The target was a bacterial DUF3168 domain-containing protein.

Target sequence: MEEWENTLKEIFNEIDDYLEDMYGGLYPLHPSRSSRGATANKSYDGLFDVGASFSAGYGSQYGRGWIFDIHIATLTQVSSDIRDKIYDDAVRILQALLSEHYPDRNIRVEKDGSVFKIFGDLKILYKKPD

Starting nanobody, numbered sequentially along the chain: DVQLVESGGGLVQAGGSLGLSCAASGTLSNITIKGWYRQAPGKQREMVATSIIGGLQFYADSAKGRFTISRDNAKNTVYLQMNSLKPEDTAVYYCNYKERRRGGRSERYWGQGTQVTVSS

Folding the sequences together gives this model.
């Protein structure tokens, strides 16, 4: 469990750095948001908060997995075209880095309704100890 | 120790082309990301192009269709071919490599930069 979550956090930090480098100048930060690099946690500063939350899979065709999410910390309305481009870049990076970290596992990232989901051969990686 | 050395910069007229290269001296084993950045006077450093393990490439909108990133893994070298250059491309260009290290940490290496000046 902790190793998978640590690996995900490492991957999300890489995605966050890419998004901040490529898109971080597009919008002003929300007034309550710290400047990039001002905190120890990349999800708490800069324009992007990249993360995932566990899902038991209720109502999902893909079952259990992690919902991948990108929050853009701005009061400016972000167009769907730009949001789609940000997500497309991030999901492609996410898949590449997952394949690099786990070359022997079938881990996929697919759109499931309105969200993106990380799923597949994760059983040992996220199985909780009893 | 690892050093990144950029080369290929110079003065060129608008509409011209330049090829940049960046070579690593020293041993790097787990490079996941190689990229090109630039910084114009009075502006923040911005990403121009990146090459990620698995063959993924991404470009800033200002570079799309004009710039091409490529890599030679045997020489641990990354290139940036810049065509149709404009005066607004004038900047110091830096390469950046990211190495995946044990313990889940990554380390970034930067070169000293190479000046590209595009005259009208």
């Amino acid at each position: 469990m902790e190793e998978w979550e640590n690996t995900l956090k490492e991957i999300f930090n890489e995605i966050d750095d890419y998004l901040e480098d490529m898109y971080g100048g597009l919008y002003p930060l929300h007034p309550s948001r710290s400047s990039r690099g001002a905190t120890a946690n990349k999800s708490y500063d800069g324009l992007f908060d990249v993360g995932a939350s566990f899902s038991a899979g209720y109502g999902s065709q893909y079952g259990r997995g992690w919902i991948f999410d990108i929050h853009i910390a701005t009061l400016t309305q972000v167009s769907s075209d730009i949001r789609d481009k940000i997500y497309d870049d991030a999901v492609r990076i996410l898949q590449a880095l997952l394949s690099e970290h786990y070359p022997d596992r079938n881990i996929r990232v697919e759109k499931d309704g309105s969200v993106f989901k990380i799923f597949g051969d994760l059983k040992i990686l996220y199985k909780k100890p009893d | 120790d690892v050093q990144l050395v950029e080369s290929g910069g110079g003065l060129v007229q608008a509409g011209g082309s330049l090829g940049l290269s960046c070579a690593a001296s020293g041993t790097l084993s787990n490079i996941t990301i190689k990229g090109w950045y630039r910084q114009a006077p009075g502006k923040q450093r911005e990403m121009v192009a990146t090459s990620i393990i698995g063959g993924l490439q991404f470009y800033a909108d200002s570079a799309k269709g004009r710039f091409t990133i490529s890599r030679d893994n045997a020489k641990n070298t990354v290139y940036l071919q810049m065509n149709s250059l404009k005066p607004e491309d004038t900047a110091v260009y830096y390469c950046n490599y990211k190495e995946r290290r044990r313990g889940g940490r990554s380390e970034r290496y930067w070169g000293q930069g190479t000046q590209v000046t595009v005259s009208s």

All structures and binding effects described here were inferred by computation, not measured.

## Variant 1: position 102

Replacing arginine 102 with glycine in CDR3 had a positive predicted effect, and this design became the current lead. The arginine had made no consistent contact, and the glycine only grazed target Glu10. Elsewhere, binder Thr32 and Arg100 gained hydrogen bonds to target Glu14 and His101, respectively, while Glu14 lost its salt bridge to binder Lys98 and its hydrogen bond to binder Ser106. Glycine's backbone freedom may have let the loop settle more favorably.

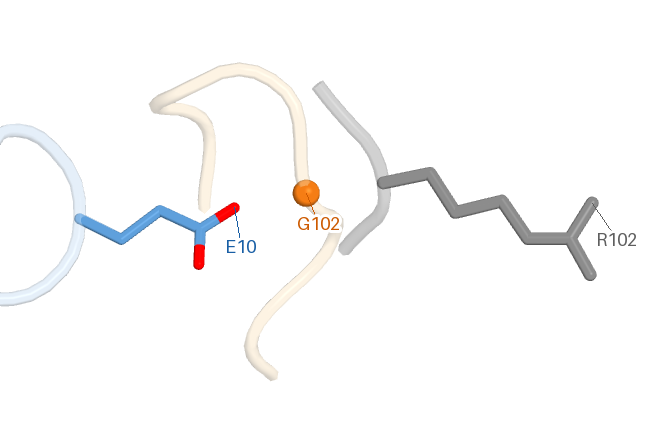
Arginine 102 (gray) to glycine (orange) beside target Glu10 (blue), with the old binder laid onto the new pose. The close-ups each come from a single predicted structure, whose polar contacts are dashed; the description keeps to bonds found in a majority of the models.

## Variant 2: positions 58 and 104

Phenylalanine 58 to tyrosine, together with glycine 104 to histidine, gave much lower predicted affinity. In the current lead, Phe58 of CDR2 rested against target Tyr18, Asp89, Arg92 and Ile93, while Gly104 skimmed target Asn6, Glu10 and Asn13. The variant could not be placed reliably on the target. An added hydroxyl in a snug site or a less flexible CDR3 could each have been responsible.

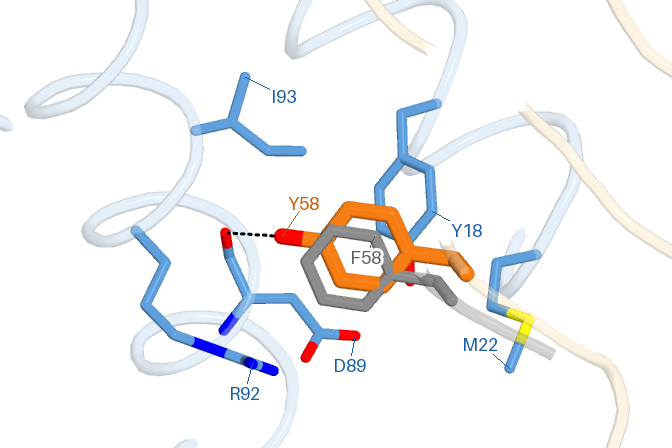
Phenylalanine 58 to tyrosine, with target Tyr18, Met22, Asp89, Arg92 and Ile93.

## Variant 3: position 102

Changing glycine 102 to tyrosine lowered predicted affinity. The glancing contact with target Glu10 disappeared, and the ring found no lasting partner. Like the original arginine, tyrosine probably restricted the loop without offering anything in return.

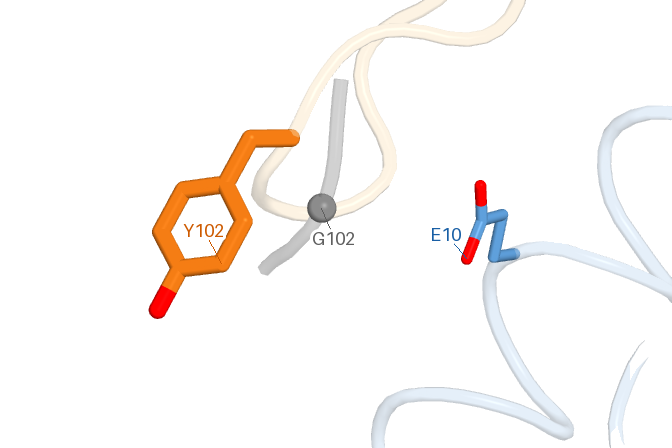
Glycine 102 to tyrosine, with target Glu10.

## Variant 4: positions 102 and 108

When glycine 102 to tyrosine was paired with arginine 108 to tyrosine, the predicted effect was strongly negative. Binder Arg108 had formed a salt bridge with target Asp21, despite lying near the like-charged target Arg36. Neither tyrosine held a contact, although binder Ser106 gained a hydrogen bond to target Glu10. Since Tyr102 alone had cost less, the extra penalty pointed to position 108, plausibly through loss of its positive charge.

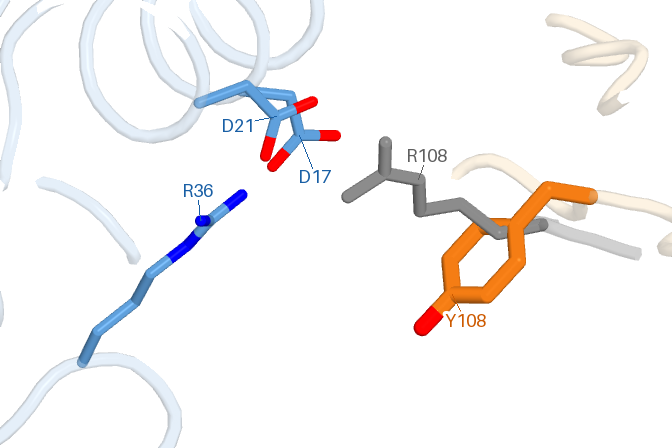
Arginine 108 to tyrosine, with target Asp17, Asp21 and Arg36.

## Variant 5: positions 59 and 103

Tyrosine 59 to asparagine and glycine 103 to threonine together reduced predicted affinity. Position 59 in CDR2 brushed target Met22 both before and after. In CDR3, Thr103 kept the glycine's faint contact with target Asn6 and added another with Glu10. Such marginal differences did not explain the decline.

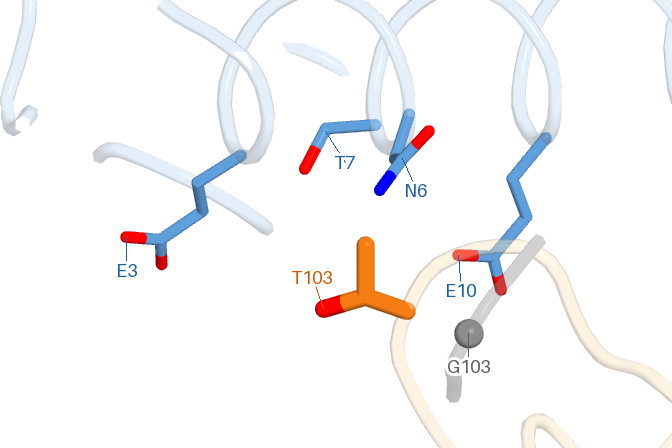
Glycine 103 to threonine, with target Glu3, Asn6, Thr7 and Glu10, and the old binder laid onto the new pose.

## Variant 6: positions 102 and 103

Returning glycine 102 to arginine while changing glycine 103 to serine had a negative predicted effect. The glycines' light contacts with target Glu10 and Asn6 were lost. Target Glu14 regained its salt bridge to binder Lys98 and lost its hydrogen bond to binder Thr32, partly undoing the rearrangement in variant 1. This fitted a preference for glycine at 102, though the serine may also have contributed.

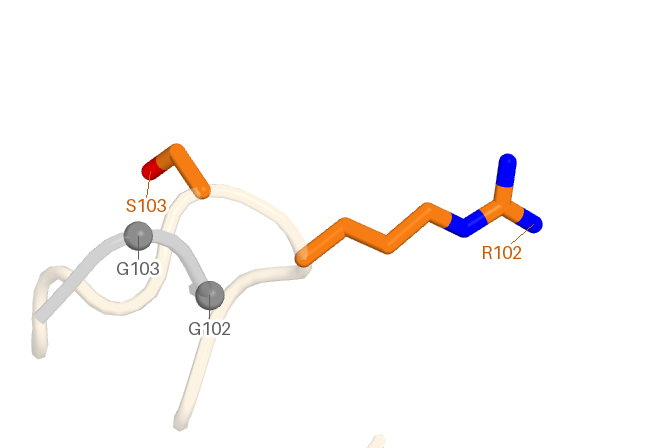
Glycine 102 to arginine and glycine 103 to serine, with the old binder laid onto the new pose.

## Variant 7: position 58

The single replacement of phenylalanine 58 to asparagine left predicted affinity far lower. No dependable model of the complex emerged. A small polar amide presumably could not cover the surface that the ring had occupied across target Tyr18, Asp89, Arg92 and Ile93, suggesting that Phe58 served as an anchor.

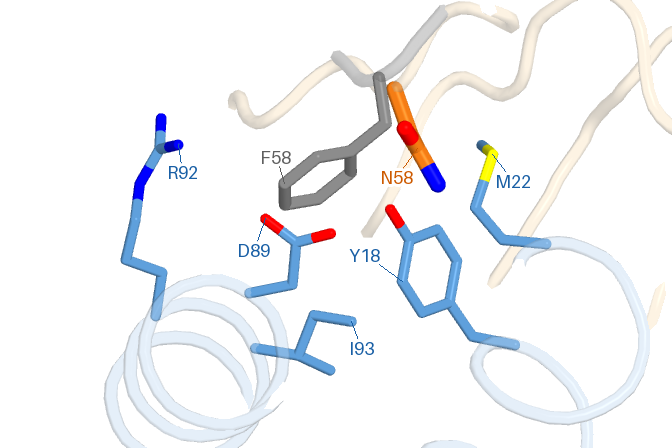
Phenylalanine 58 to asparagine, laid onto the earlier design's pose, with target Tyr18, Met22, Asp89, Arg92 and Ile93.

## Variant 8: position 56

For leucine 56 to isoleucine in CDR2, the predicted effect was negative. Leucine had lain against target Arg92 and Ala96, whereas isoleucine reached only Arg92. The two side chains are the same size, so the likely cause was shape, with branching nearer the backbone fitting this helix less well.

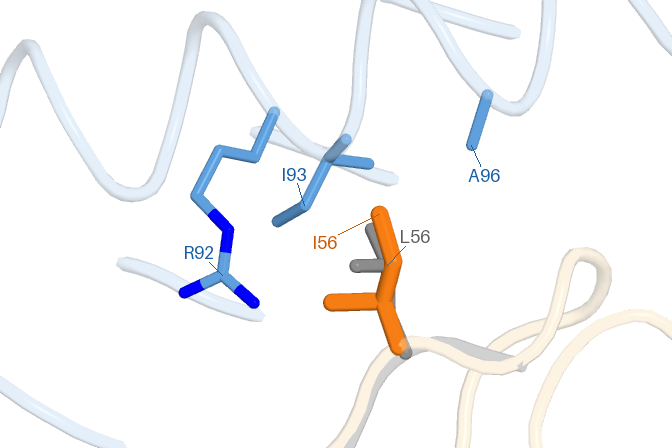
Leucine 56 to isoleucine, with target Arg92, Ile93 and Ala96.

## Variant 9: positions 53 and 98

Isoleucine 53 to valine, combined with lysine 98 to arginine, raised predicted affinity, and both replacements entered the current lead. Val53 in CDR2 still touched target Glu100, and Arg98 in CDR3 still lay against target Glu14 while pairing with Asp17. The new contacts came from binder Arg108, which now also leaned on Asp17 and formed a salt bridge with it. Fuller engagement of this acidic helix may have supplied the gain, but neither replacement could be credited alone.

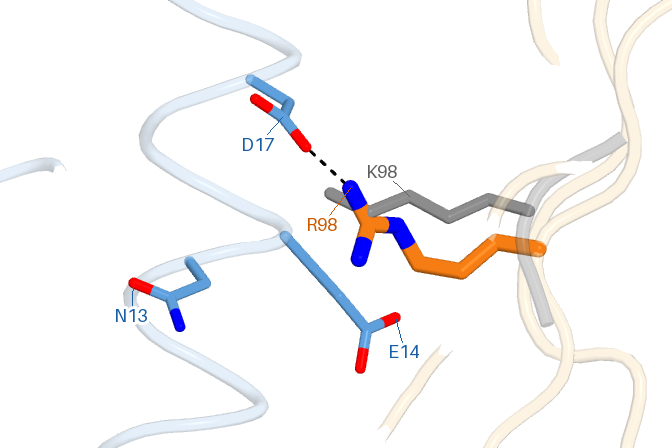
Lysine 98 to arginine, with target Asn13, Glu14 and Asp17.

## Variant 10: positions 102 and 108

With glycine 102 to isoleucine and arginine 108 to phenylalanine, predicted affinity fell steeply. The binder's placement became too uncertain to assign contacts. Phenylalanine could not reproduce the arginine's salt bridges to target Asp17 and Asp21, and isoleucine may have stiffened the loop near target Glu10. Their shares of the loss were unresolved.

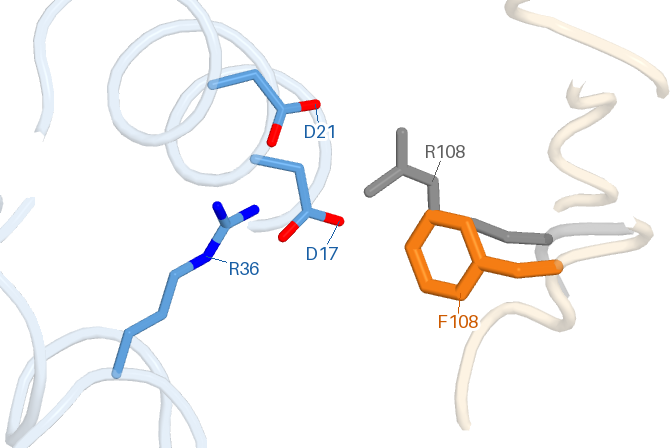
Arginine 108 to phenylalanine, with target Asp17, Asp21 and Arg36.

## Variant 11: positions 32 and 108

Threonine 32 to histidine plus arginine 108 to alanine had a large negative predicted effect. Thr32 in CDR1 had hydrogen-bonded to target Glu14 and touched Leu97, whereas histidine merely rested on Glu14. Ala108 kept neither salt bridge to target Asp17 or Asp21.

The binder also shifted. Its Arg98 moved from target Glu14 toward Asp17 and Asp21, its Met47 left target Tyr18, and its Leu56 reached target Ala96. Losing the charge at 108 was again a plausible cause, although the bulkier histidine could have played a part.

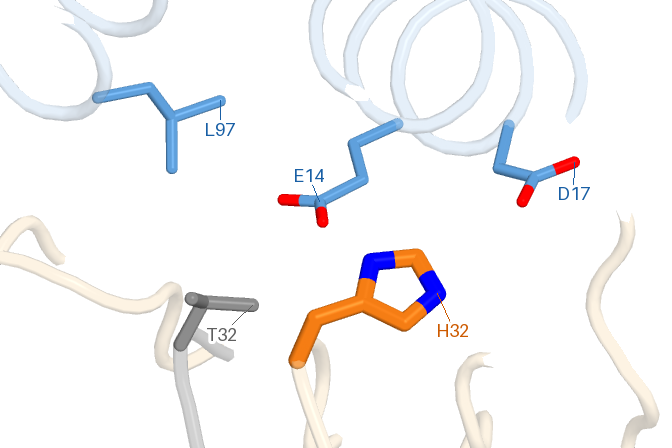
Threonine 32 to histidine, with target Glu14, Asp17 and Leu97.

## Variant 12: position 103

Glycine 103 to glutamine left predicted affinity essentially unchanged and was not carried forward. Where glycine had grazed target Asn6, glutamine made a backbone hydrogen bond with target Glu10. Binder Phe58 meanwhile lost contact with target Arg92, possibly offsetting that gain.

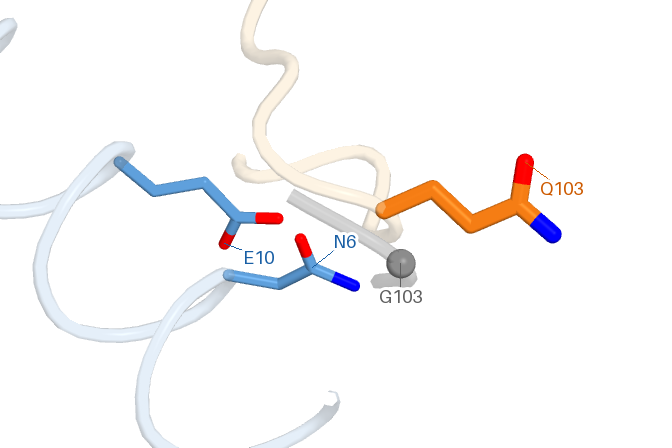
Glycine 103 to glutamine, with target Asn6 and Glu10.

## Variant 13: position 106

The predicted effect of serine 106 to threonine in CDR3 was roughly neutral, so the current lead kept its serine. Both small hydroxyl side chains sat against target Glu10. Binder Ile33 and Arg100 gained packing with target Glu14, as did binder Arg98 with target Asp17, but binder Arg108 lost its salt bridge to Asp17. The exchange apparently brought no net benefit.

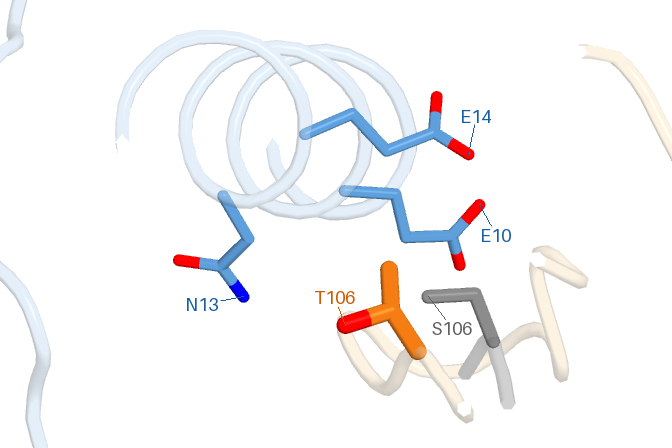
Serine 106 to threonine, with target Glu10, Asn13 and Glu14.

## Variant 14: positions 33 and 100

Isoleucine 33 to arginine, together with arginine 100 to tyrosine, gave higher predicted affinity, and the variant became the current lead. Ile33 in CDR1 had scarcely reached target Glu14, but arginine lay against target Tyr18 and formed a salt bridge with Asp21, using both its long stem and its charge.

In CDR3, Tyr100 gave up the arginine's salt bridge to target Glu10 and hydrogen bond to His101, but packed against both residues. Binder Arg98 gained a salt bridge to Glu14 and binder Leu56 gained contact with target Ala96, while binder Arg108 stopped leaning on target Asp17. The positive charge may have been more useful at 33, although the replacements were not tested separately.

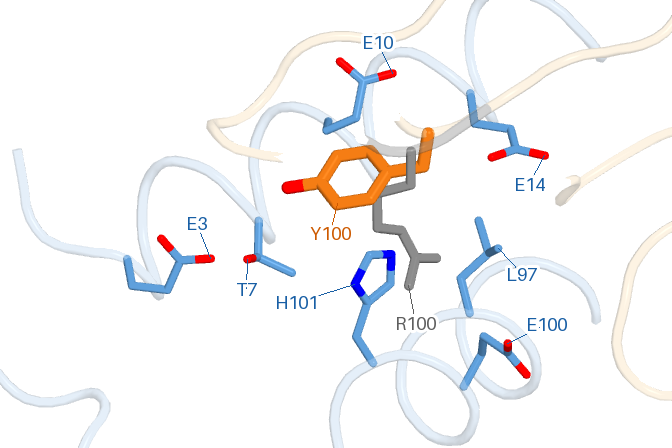
Arginine 100 to tyrosine, with target residues including Glu10, Glu14, Leu97 and His101.

## Variant 15: position 104

After glycine 104 was changed to tyrosine, predicted affinity was lower. Glycine had only skimmed target Asn6 and Glu10, whereas tyrosine hydrogen-bonded to Asn6 and lay against it and target Lys9. Binder Arg33 also gained a salt bridge to target Glu14, but binder Ser106 lost its hydrogen bond to Glu10. The contacts alone did not account for the result, and reduced loop flexibility may have mattered.

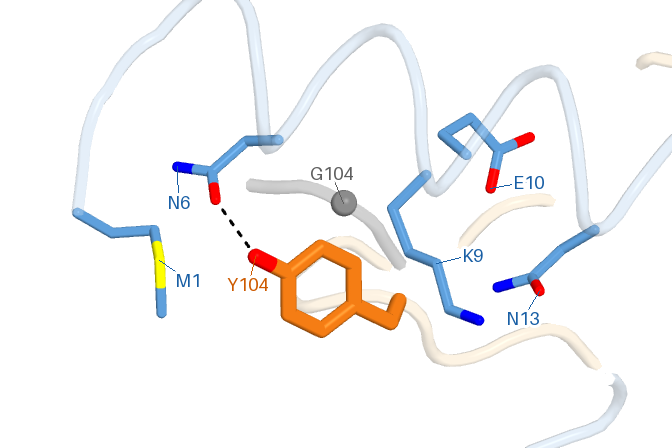
Glycine 104 to tyrosine, with target Met1, Asn6, Lys9, Glu10 and Asn13.

## Variant 16: position 32

Threonine 32 to glutamate made little difference to predicted affinity and was not retained. The new side chain kept contact with target Leu97 but traded the hydrogen bond to target Glu14 for packing and a hydrogen bond with His101. Salt bridges from binder Asp61 to target Lys85 and from binder Arg108 to target Asp21 disappeared. Arg108 also no longer sat near target Arg36, and relief of that repulsion may have helped compensate.

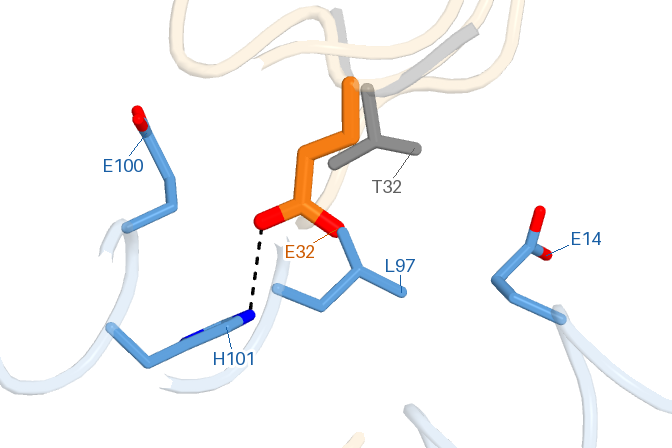
Threonine 32 to glutamate, with target Glu14, Leu97, Glu100 and His101.

## The final design

Variant 14 was the best overall, with a confidently modelled interface and much higher predicted affinity than the starting nanobody. It carried isoleucine 33 to arginine, isoleucine 53 to valine, lysine 98 to arginine, arginine 100 to tyrosine and arginine 102 to glycine.

Final sequence: DVQLVESGGGLVQAGGSLGLSCAASGTLSNITRKGWYRQAPGKQREMVATSIVGGLQFYADSAKGRFTISRDNAKNTVYLQMNSLKPEDTAVYYCNYREYRGGGRSERYWGQGTQVTVSS

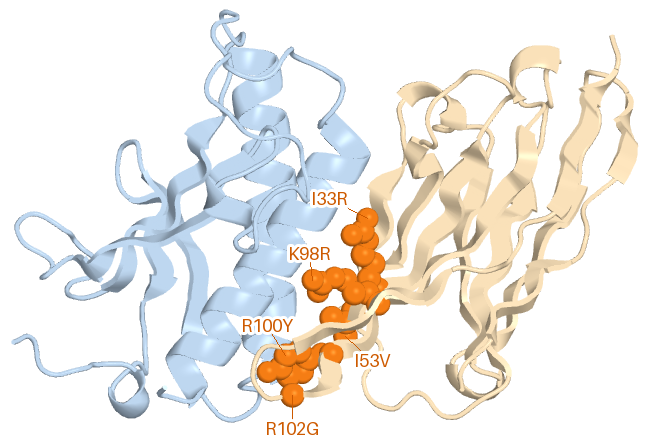
The final complex, with the target in pale blue, the binder in pale orange and side chains that differ from the start as orange spheres.

## What this target wants from a binder

The predictions favored well-fitted, largely nonpolar packing over target Tyr18, Met22, Arg92, Ile93 and Ala96, supplied by binder Met47, Thr50, Ile52, Leu56 and Phe58. Phenylalanine was strongly preferred to asparagine at 58, and leucine to isoleucine at 56.

Along the target's acidic stripe of Glu10, Glu14, Asp17 and Asp21, the favored design placed arginines at 33, 98 and 108, supported by hydrogen bonds from its Thr32, Tyr37 and Ser106. Its aromatic Tyr100 lay against target Glu10 and His101.

The predictions argued against uncharged replacements for binder Arg108, since every variant containing one fared much worse, although each carried a second replacement. They also disfavored bulky side chains in place of the binder's glycines at 102 and 104, even when a larger residue made more contacts.